# Mutating a nanobody against an ArnR1-like winged helix-turn-helix protein

The surface this nanobody covers is mostly helical, with exposed hydrophobic side chains bordered by charged ones and a stretch of strand to one side. It belongs to an ArnR1-like winged helix-turn-helix domain-containing protein from Thermoprotei.

Target sequence: MKKRSRARIVYDILNHLAFRGSTTITGVSYIARMPYDRAEELVMDLEKRGLVRITKTESGRIVSITDKGLKALEDLEKAIKILEKLGLDTT

Starting nanobody: QVQLQESGGGSVQAGGSLKLSCAASGRTSSIRYMGWFRQAPGQDREFVATIFKSGITNYADSVKGRFTISRDNAKNTGYLQMNSLKPEDTAVYYCAAVARRSGGGYLPVPYWGQGTQVTVSS

Modelled complex:
């Protein structure tokens, strides 16, 4: 059952990566509160857009934020604040 | 690559004010975002406020209207003005910065200060 908008989910992932550091795809599934397969699809989409980098290691695939991802986080923060100012729910 | 040093912590009575500072040194031109977090005894580290290099800010609901985050890019220093302090604001306050590692091509990573104690007595 979807509890947050996709924009909010992406915001939460990028914010975690920026301030809490890189994580695994499993770690992203916990942040996003979605099954692994869906989290994997989302992470692959974020990498395709250049917002994250995936690095393969022995312990799994590590997801890290990029400079472009950091700019996207700032843009998402601005967008959320505009919507909140207009009285629109972004949850 | 980036070192952060908090200052300005201390003890104050409820209703009082404190201003925390976070001086950044090292490769400070690479700092994109700064923030403040806090950790009370027996609790997880809690988000307080962030400020982007552009000046846009975000606050935890618990501090909105009472705390103001700012930064002086020329001095590479961030600030947290804390007004109308309450006993529940008692915590160790940590400065954080997100910056790119040196060496080109490296990804942004978080850096943390050592923390400064804020104690608010009733």
């Amino acid at each position: 059952m979807k509890k947050r908008s996709r924009a909010r989910i992406v915001y939460d992932i990028l914010n975690h990566l920026a301030f809490r550091g890189s994580t695994t795809i499993t770690g992203v599934s916990y942040i996003a509160r979605m099954p692994y397969d869906r989290a994997e699809e989302l992470v692959m989409d974020l990498e395709k857009r250049g917002l994250v980098r995936i690095t393969k290691t022995e312990s799994g695939r590590i997801v890290s934020i990029t400079d472009k991802g950091l700019k996207a986080l700032e843009d998402l923060e601005k967008a959320i604040k505009i919507l909140e100012k207009l009285g629109l729910d972004t949850t | 690559q980036v070192q952060l040093q908090e200052s300005g912590g201390g003890s104050v009575q409820a209703g009082g004010s404190l201003k925390l500072s976070c001086a950044a040194s090292g490769r400070t031109s690479s700092i994109r975002y700064m923030g403040w977090f806090r950790q009370a005894p027996g609790q997880d580290r809690e988000f307080v406020a962030t400020i982007f290099k552009s000046g846009i800010t975000n606050y935890a609901d618990s501090v909105k209207g009472r705390f103001t985050i700012s930064r002086d890019n020329a001095k590479n220093t961030g600030y947290l003005q804390m007004n109308s302090l309450k006993p529940e604001d008692t915590a160790v306050y940590y400065c954080a910065a997100v910056a790119r590692r040196s060496g080109g091509g490296y990804l942004p990573v978080p850096y943390w200060g050592q923390g400064t104690q804020v104690t608010v007595s009733s």

Nothing here is measured: structures and binding effects alike are computational predictions. Numbering runs sequentially along each chain, without an antibody scheme.

At the outset, the binder surrounds target Phe19 with Tyr33, Phe37, Thr50, Ala96, Val98 and Pro110. Its CDR2 follows the target helix from Leu73 to Lys81, its CDR3 reaches the strands, and its Arg32 and Arg100 form salt bridges with target Asp67. All mutations are in the binder, and each candidate is made from and compared with the incumbent, the best design so far.

1. Phe52→Arg/Leu107→Gln changes two loops. In CDR2, Phe52 rests on target Leu73, Glu74 and Glu77; in CDR3, Leu107 lies against target Arg53, Ser64 and Thr66. Predicted binding is weaker than the incumbent's. No reliable pose emerges, and the loss of either hydrophobic side chain could be responsible.

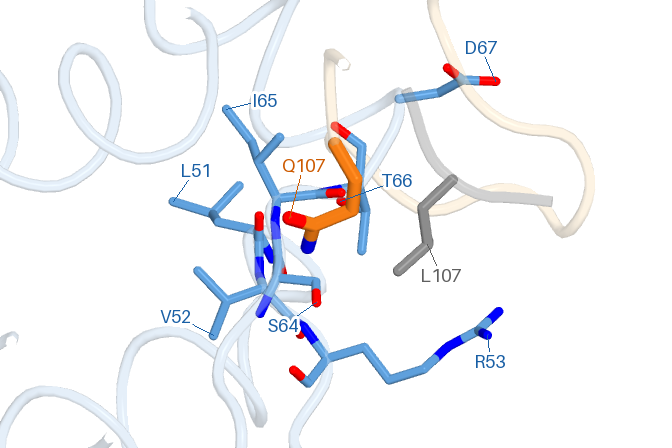
Leu107→Gln laid onto the earlier pose near target Arg53, Ser64 and Thr66, with the old side chain gray, the new one orange and target residues blue. In every panel, a dashed line is a polar contact in that particular model; a bond that most other predictions lack is treated as absent in the text.

2. Phe52→Asn, alone, replaces the ring lying on target Leu73, Glu74 and Glu77 with a small amide. In the prediction, it seems to diminish affinity. The new contacts are uncertain, but asparagine probably covers less of the helix.

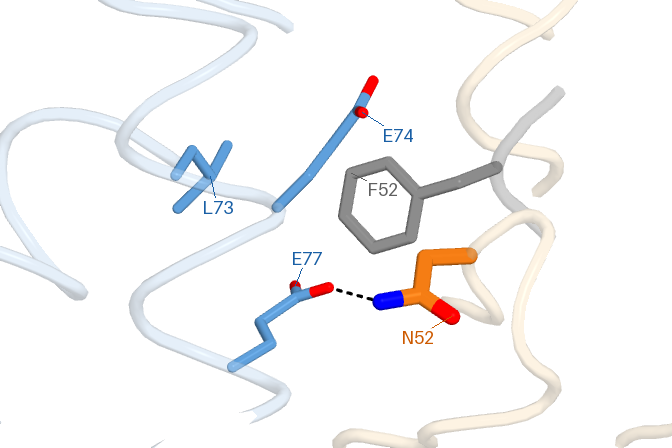
Phe52→Asn beside target Leu73, Glu74 and Glu77.

3. Val98→Leu/Pro108→Ser alters CDR3, where Val98 touches target Ala18, Phe19 and Leu70, and Pro108 meets target Ile65, Thr66, Asp67 and Leu70. The binder bearing both is predicted to underperform the incumbent. It cannot be placed with confidence; crowding at 98 and lost packing at 108 are both plausible.

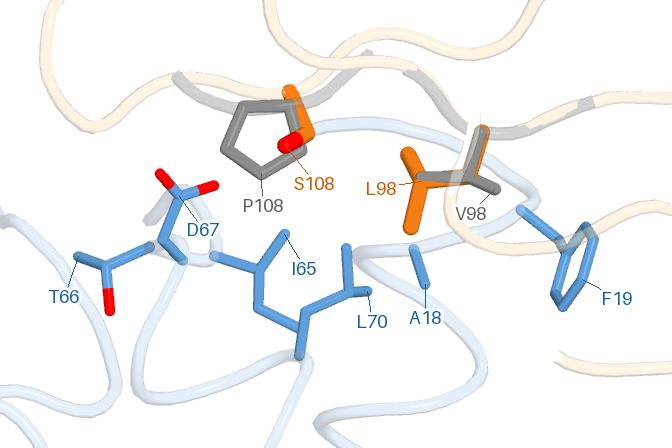
Val98→Leu/Pro108→Ser laid onto the earlier pose, with target Ala18, Phe19, Ile65 and Leu70.

4. Tyr33→Trp enlarges the CDR1 ring that contacts target Phe19, Leu70 and Leu73. The computed binding call is a loss. Without a dependable pose, I can only suspect that the indole is too bulky here.

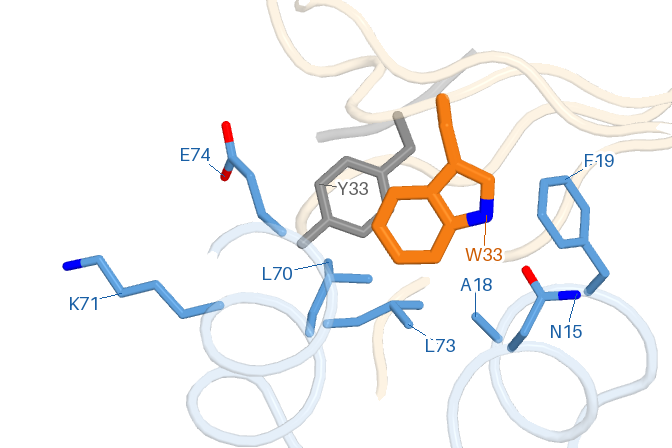
Tyr33→Trp with target Phe19, Leu70 and Leu73.

5. Val98→Tyr puts a phenol where valine nestles against target Ala18, Phe19 and Leu70. The candidate is expected to perform worse than the incumbent. Its geometry is unresolved, but both larger residues tried at 98 appear in losing candidates, which suggests limited room.

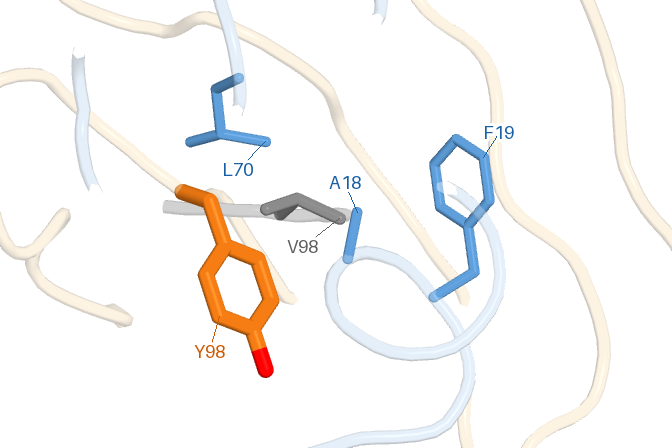
Val98→Tyr with target Ala18, Phe19 and Leu70.

6. Ile56→Tyr replaces a CDR2 side chain lying along target Glu77, Lys78 and Lys81. Modelled binding is weaker than the incumbent's. There is no trustworthy structure, though a compact aliphatic group may fit the stems of these charged residues better than a long ring.

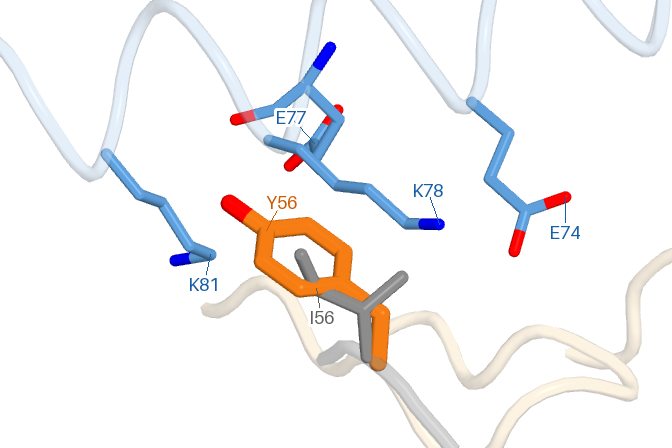
Ile56→Tyr laid onto the earlier pose, with target Glu74, Glu77, Lys78 and Lys81.

7. Leu107→Arg brings a positive charge to the spot where leucine touches target Arg53, Ser64 and Thr66. This appears to lower predicted affinity. The pose is unsettled, but repulsion from target Arg53 is a reasonable guess.

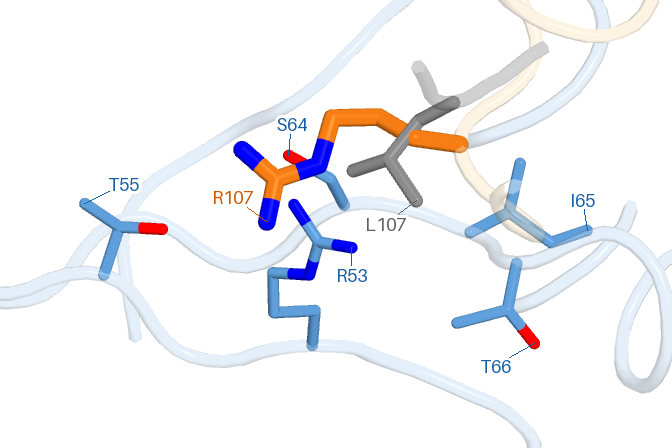
Leu107→Arg laid onto the earlier pose, with target Arg53, Ser64 and Thr66.

8. Leu107→Asp brings a negative charge to the same spot, against target Arg53, Ser64 and Thr66. This binder outperforms the incumbent in the prediction, and the mutation is carried forward. Asp107 forms a salt bridge with target Arg53. Given arginine's result, charge complementarity is the likely reason.

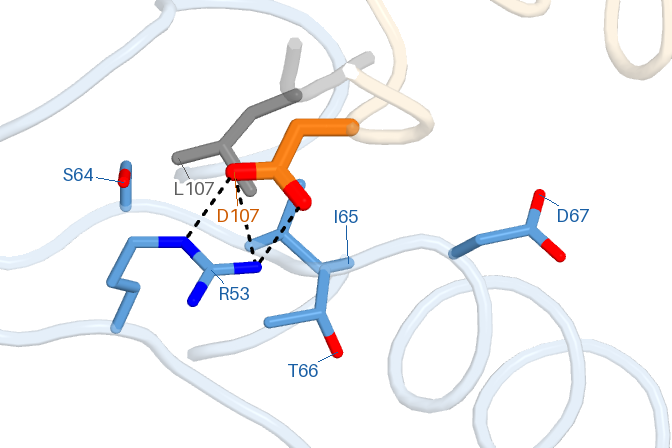
Leu107→Asp with target Arg53, Ser64 and Thr66.

9. Pro108→Leu replaces the neighboring proline, which now sits on target Ile65, Thr66 and Leu70. The predicted effect on binding is a loss. Leucine keeps those contacts, but binder Val98 leaves target Leu70, and binder Trp112 loses both its packing against target Phe19 and its hydrogen bond to that residue's backbone. The cost seems to arise elsewhere along the loop.

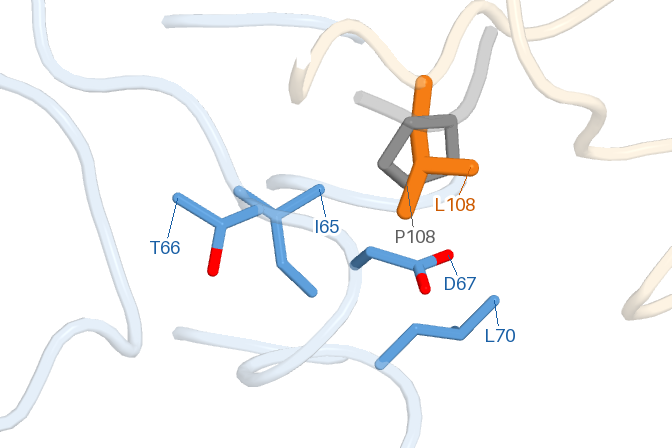
Pro108→Leu with target Ile65, Thr66, Asp67 and Leu70.

10. Asn58→Ile removes a CDR2 amide that, in the incumbent, hydrogen-bonds to target Tyr11 and leans on target Glu77. The candidate is computed to perform far worse. No credible pose results, and losing the hydrogen bond may be costly in this particular background.

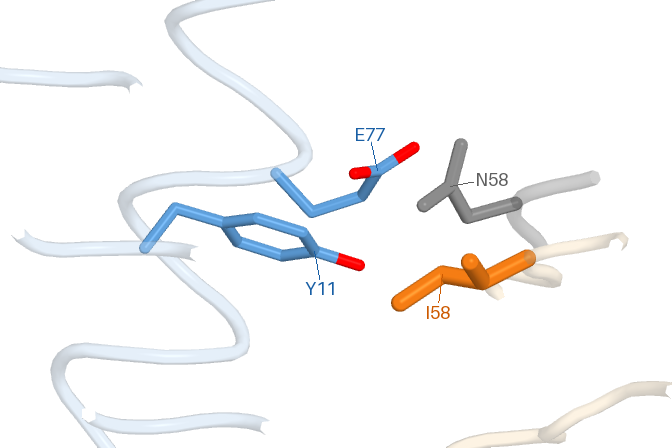
Asn58→Ile with target Tyr11 and Glu77.

11. Gly35→Ser/Pro110→Val changes a CDR1 glycine that grazes target Phe19 and a CDR3 proline resting on target Phe19 and Gly21. Predicted binding is far weaker than the incumbent's. With no firm pose, I cannot separate possible crowding by serine from a change in loop shape on losing proline.

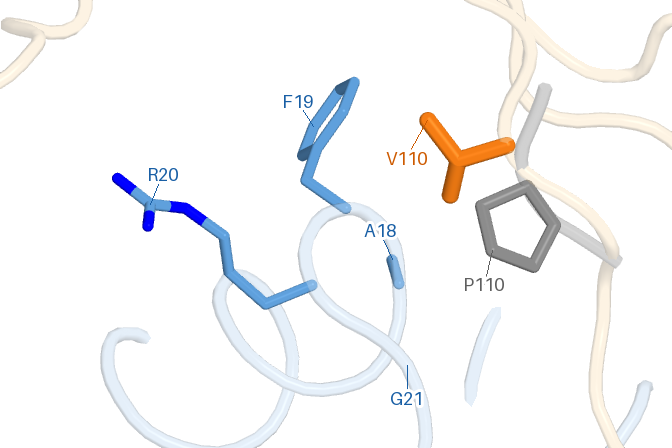
Pro110→Val with target Ala18, Phe19, Arg20 and Gly21.

12. Tyr33→Asn/Met34→Ile alters adjacent CDR1 residues. Tyr33 currently hydrogen-bonds to target Asn15 and contacts target Ala18, Phe19, Leu70 and Leu73, while Met34 only brushes Phe19. The pair seems to enhance predicted affinity, and both mutations are kept. Asn33 touches just target Phe19, and Ile34 stays marginal. Binder Phe37 and Trp112 gain contact with target Arg20, while binder Pro108 loses target Ile65 and Trp112 loses target Phe19. These contacts do not readily explain the gain, and neither mutation can be credited alone.

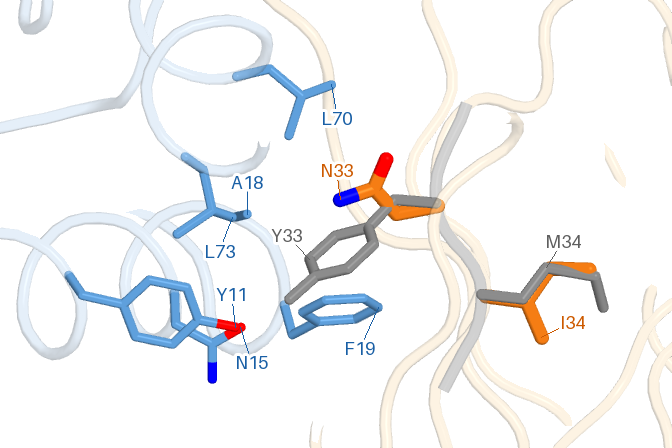
Tyr33→Asn/Met34→Ile with target Asn15, Ala18, Phe19, Leu70 and Leu73.

13. Ile56→Val/Asn58→Ile trims the side chain on target Glu77, Lys78 and Lys81, and replaces the amide that hydrogen-bonds to target Tyr11 and touches Tyr11 and Glu77. The resulting binder is predicted to outperform the incumbent and takes its place. Val56 lies on target Glu74, Glu77 and Lys78, and Ile58 reaches target Phe19, Leu73 and Glu77. Binder Phe47 gains target Phe19, binder Phe52 gains target Leu70, and binder Arg32 hydrogen-bonds to the backbone of target Asp67. Binder Asn33 lets go of target Phe19, as binder Phe37 and Arg45 do of target Arg20. Since Asn58→Ile alone fares so badly in candidate 10, the smaller Val56, the altered CDR1 or both may let isoleucine settle in.

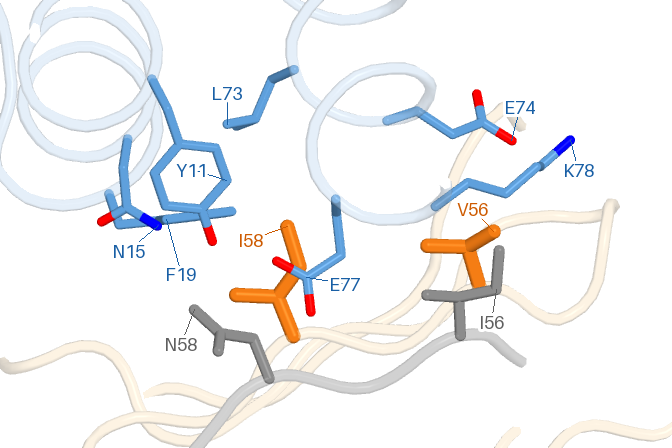
Ile56→Val/Asn58→Ile with target Tyr11, Phe19, Leu73, Glu77 and Lys78.

14. Arg32→Asp/Asp107→Ser reverses one charge and removes another. In CDR1, Arg32 pairs with target Asp67, hydrogen-bonds to its backbone and touches target Leu70 and Lys71; Asp107 pairs with target Arg53. The computed binding call is a large loss. No convincing pose is found, but both salt bridges presumably go, and Asp32 would face another carboxylate. How the damage divides is unknown.

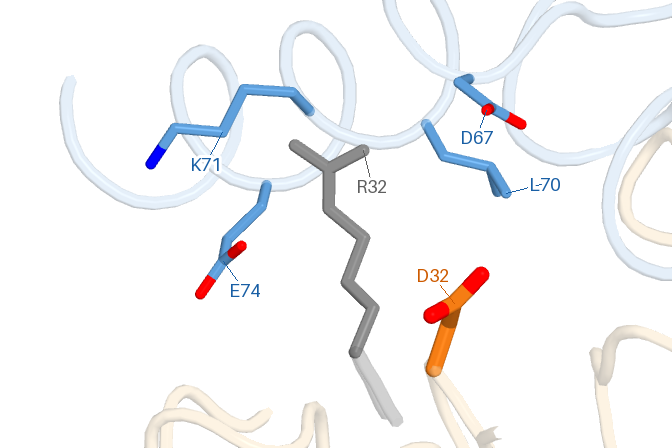
Arg32→Asp with target Asp67, Leu70 and Lys71.

15. Thr50→Ile/Ile58→His changes CDR2, where Thr50 touches target Phe19 and Ile58 touches target Phe19, Leu73 and Glu77. In the model, this candidate performs worse than the incumbent. The pose shifts: Ile50 stays on target Phe19, while His58 hydrogen-bonds to target Arg8 and contacts target Tyr11 and Glu77. Binder Phe52 trades target Leu70 for Leu73 and Glu77, binder Ala96 gains target Phe19 as binder Phe47 loses it, and binder Arg32 loses its bond to the target backbone. The rearrangement may cost more than it returns, though neither mutation is isolated.

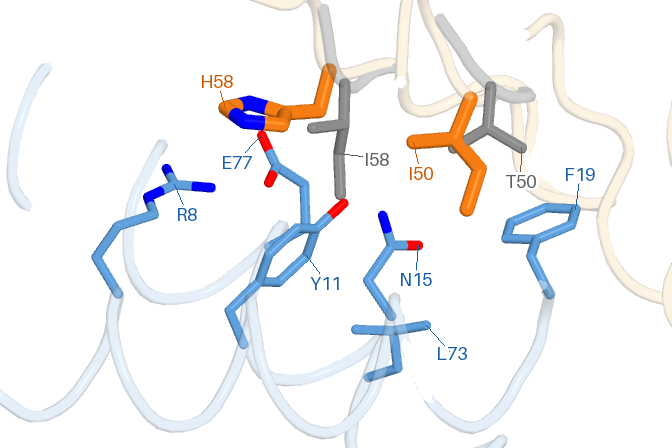
Thr50→Ile/Ile58→His, with the old binder laid onto the new pose, near target Arg8, Tyr11, Phe19 and Glu77.

16. Pro108→Leu comes up again, with the proline now touching target Ile65 and Thr66. Predicted binding is stronger than the incumbent's, and the mutation is kept. Leu108 makes a backbone-to-backbone hydrogen bond with target Ile65 and lies against target Thr66, Asp67 and Leu70. Binder Asn33, Phe37 and Phe52 pick up target Phe19, Arg20 and Leu73, respectively. Binder Ile58 leaves target Phe19 and Leu73, and binder Arg32 loses its bond to the target backbone. Unlike proline, leucine has a backbone NH to donate. The bond is absent in candidate 9, so the intervening mutations probably help position the loop for it.

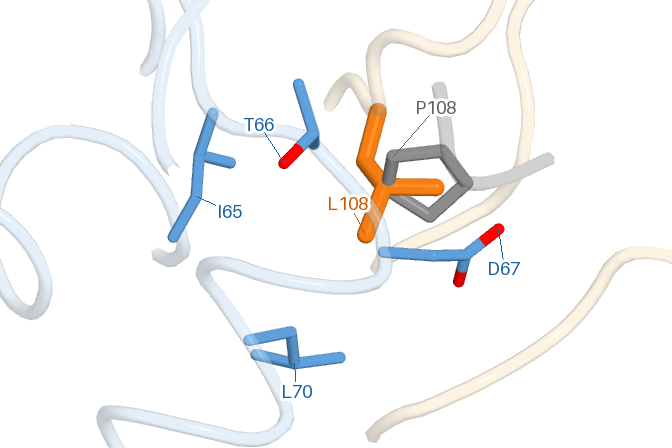
Pro108→Leu beside target Ile65, Thr66, Asp67 and Leu70.

The best design overall is candidate 16, carrying Tyr33→Asn/Met34→Ile/Ile56→Val/Asn58→Ile/Leu107→Asp/Pro108→Leu. It is predicted to bind far better than the starting nanobody, with a confidently modelled interface.

Final nanobody: QVQLQESGGGSVQAGGSLKLSCAASGRTSSIRNIGWFRQAPGQDREFVATIFKSGVTIYADSVKGRFTISRDNAKNTGYLQMNSLKPEDTAVYYCAAVARRSGGGYDLVPYWGQGTQVTVSS

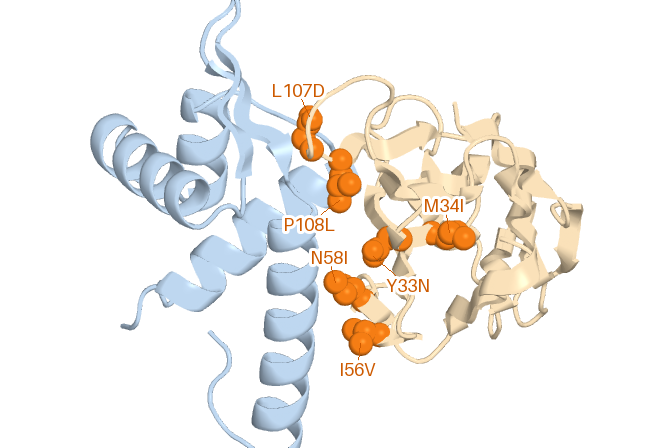
The whole final complex, with the target pale blue, the binder pale orange and side chains that differ from the start as orange spheres.

On this target, the predictions favor a binder that encloses target Phe19, here with the framework aromatics Phe37 and Phe47 and the compact Asn33, Thr50 and Val98. Along the target helix from Leu70 to Lys81, they favor an aromatic at binder position 52 and a small aliphatic at 56, supported by hydrogen bonds from binder Ser54 to target Glu74 and binder Thr57 to target Lys81. They also favor matched charges: a positive residue at 32 facing target Asp67, and a negative one at 107 facing target Arg53.

They disfavor added bulk at binder positions 33, 56 and 98, polar replacements for Phe52, a positive charge at 107, and the pair Gly35→Ser/Pro110→Val. Isoleucine at 58 and leucine at 108 are favored only in some backgrounds, so a mutation predicted to weaken binding can be worth retrying once the surrounding interface has changed.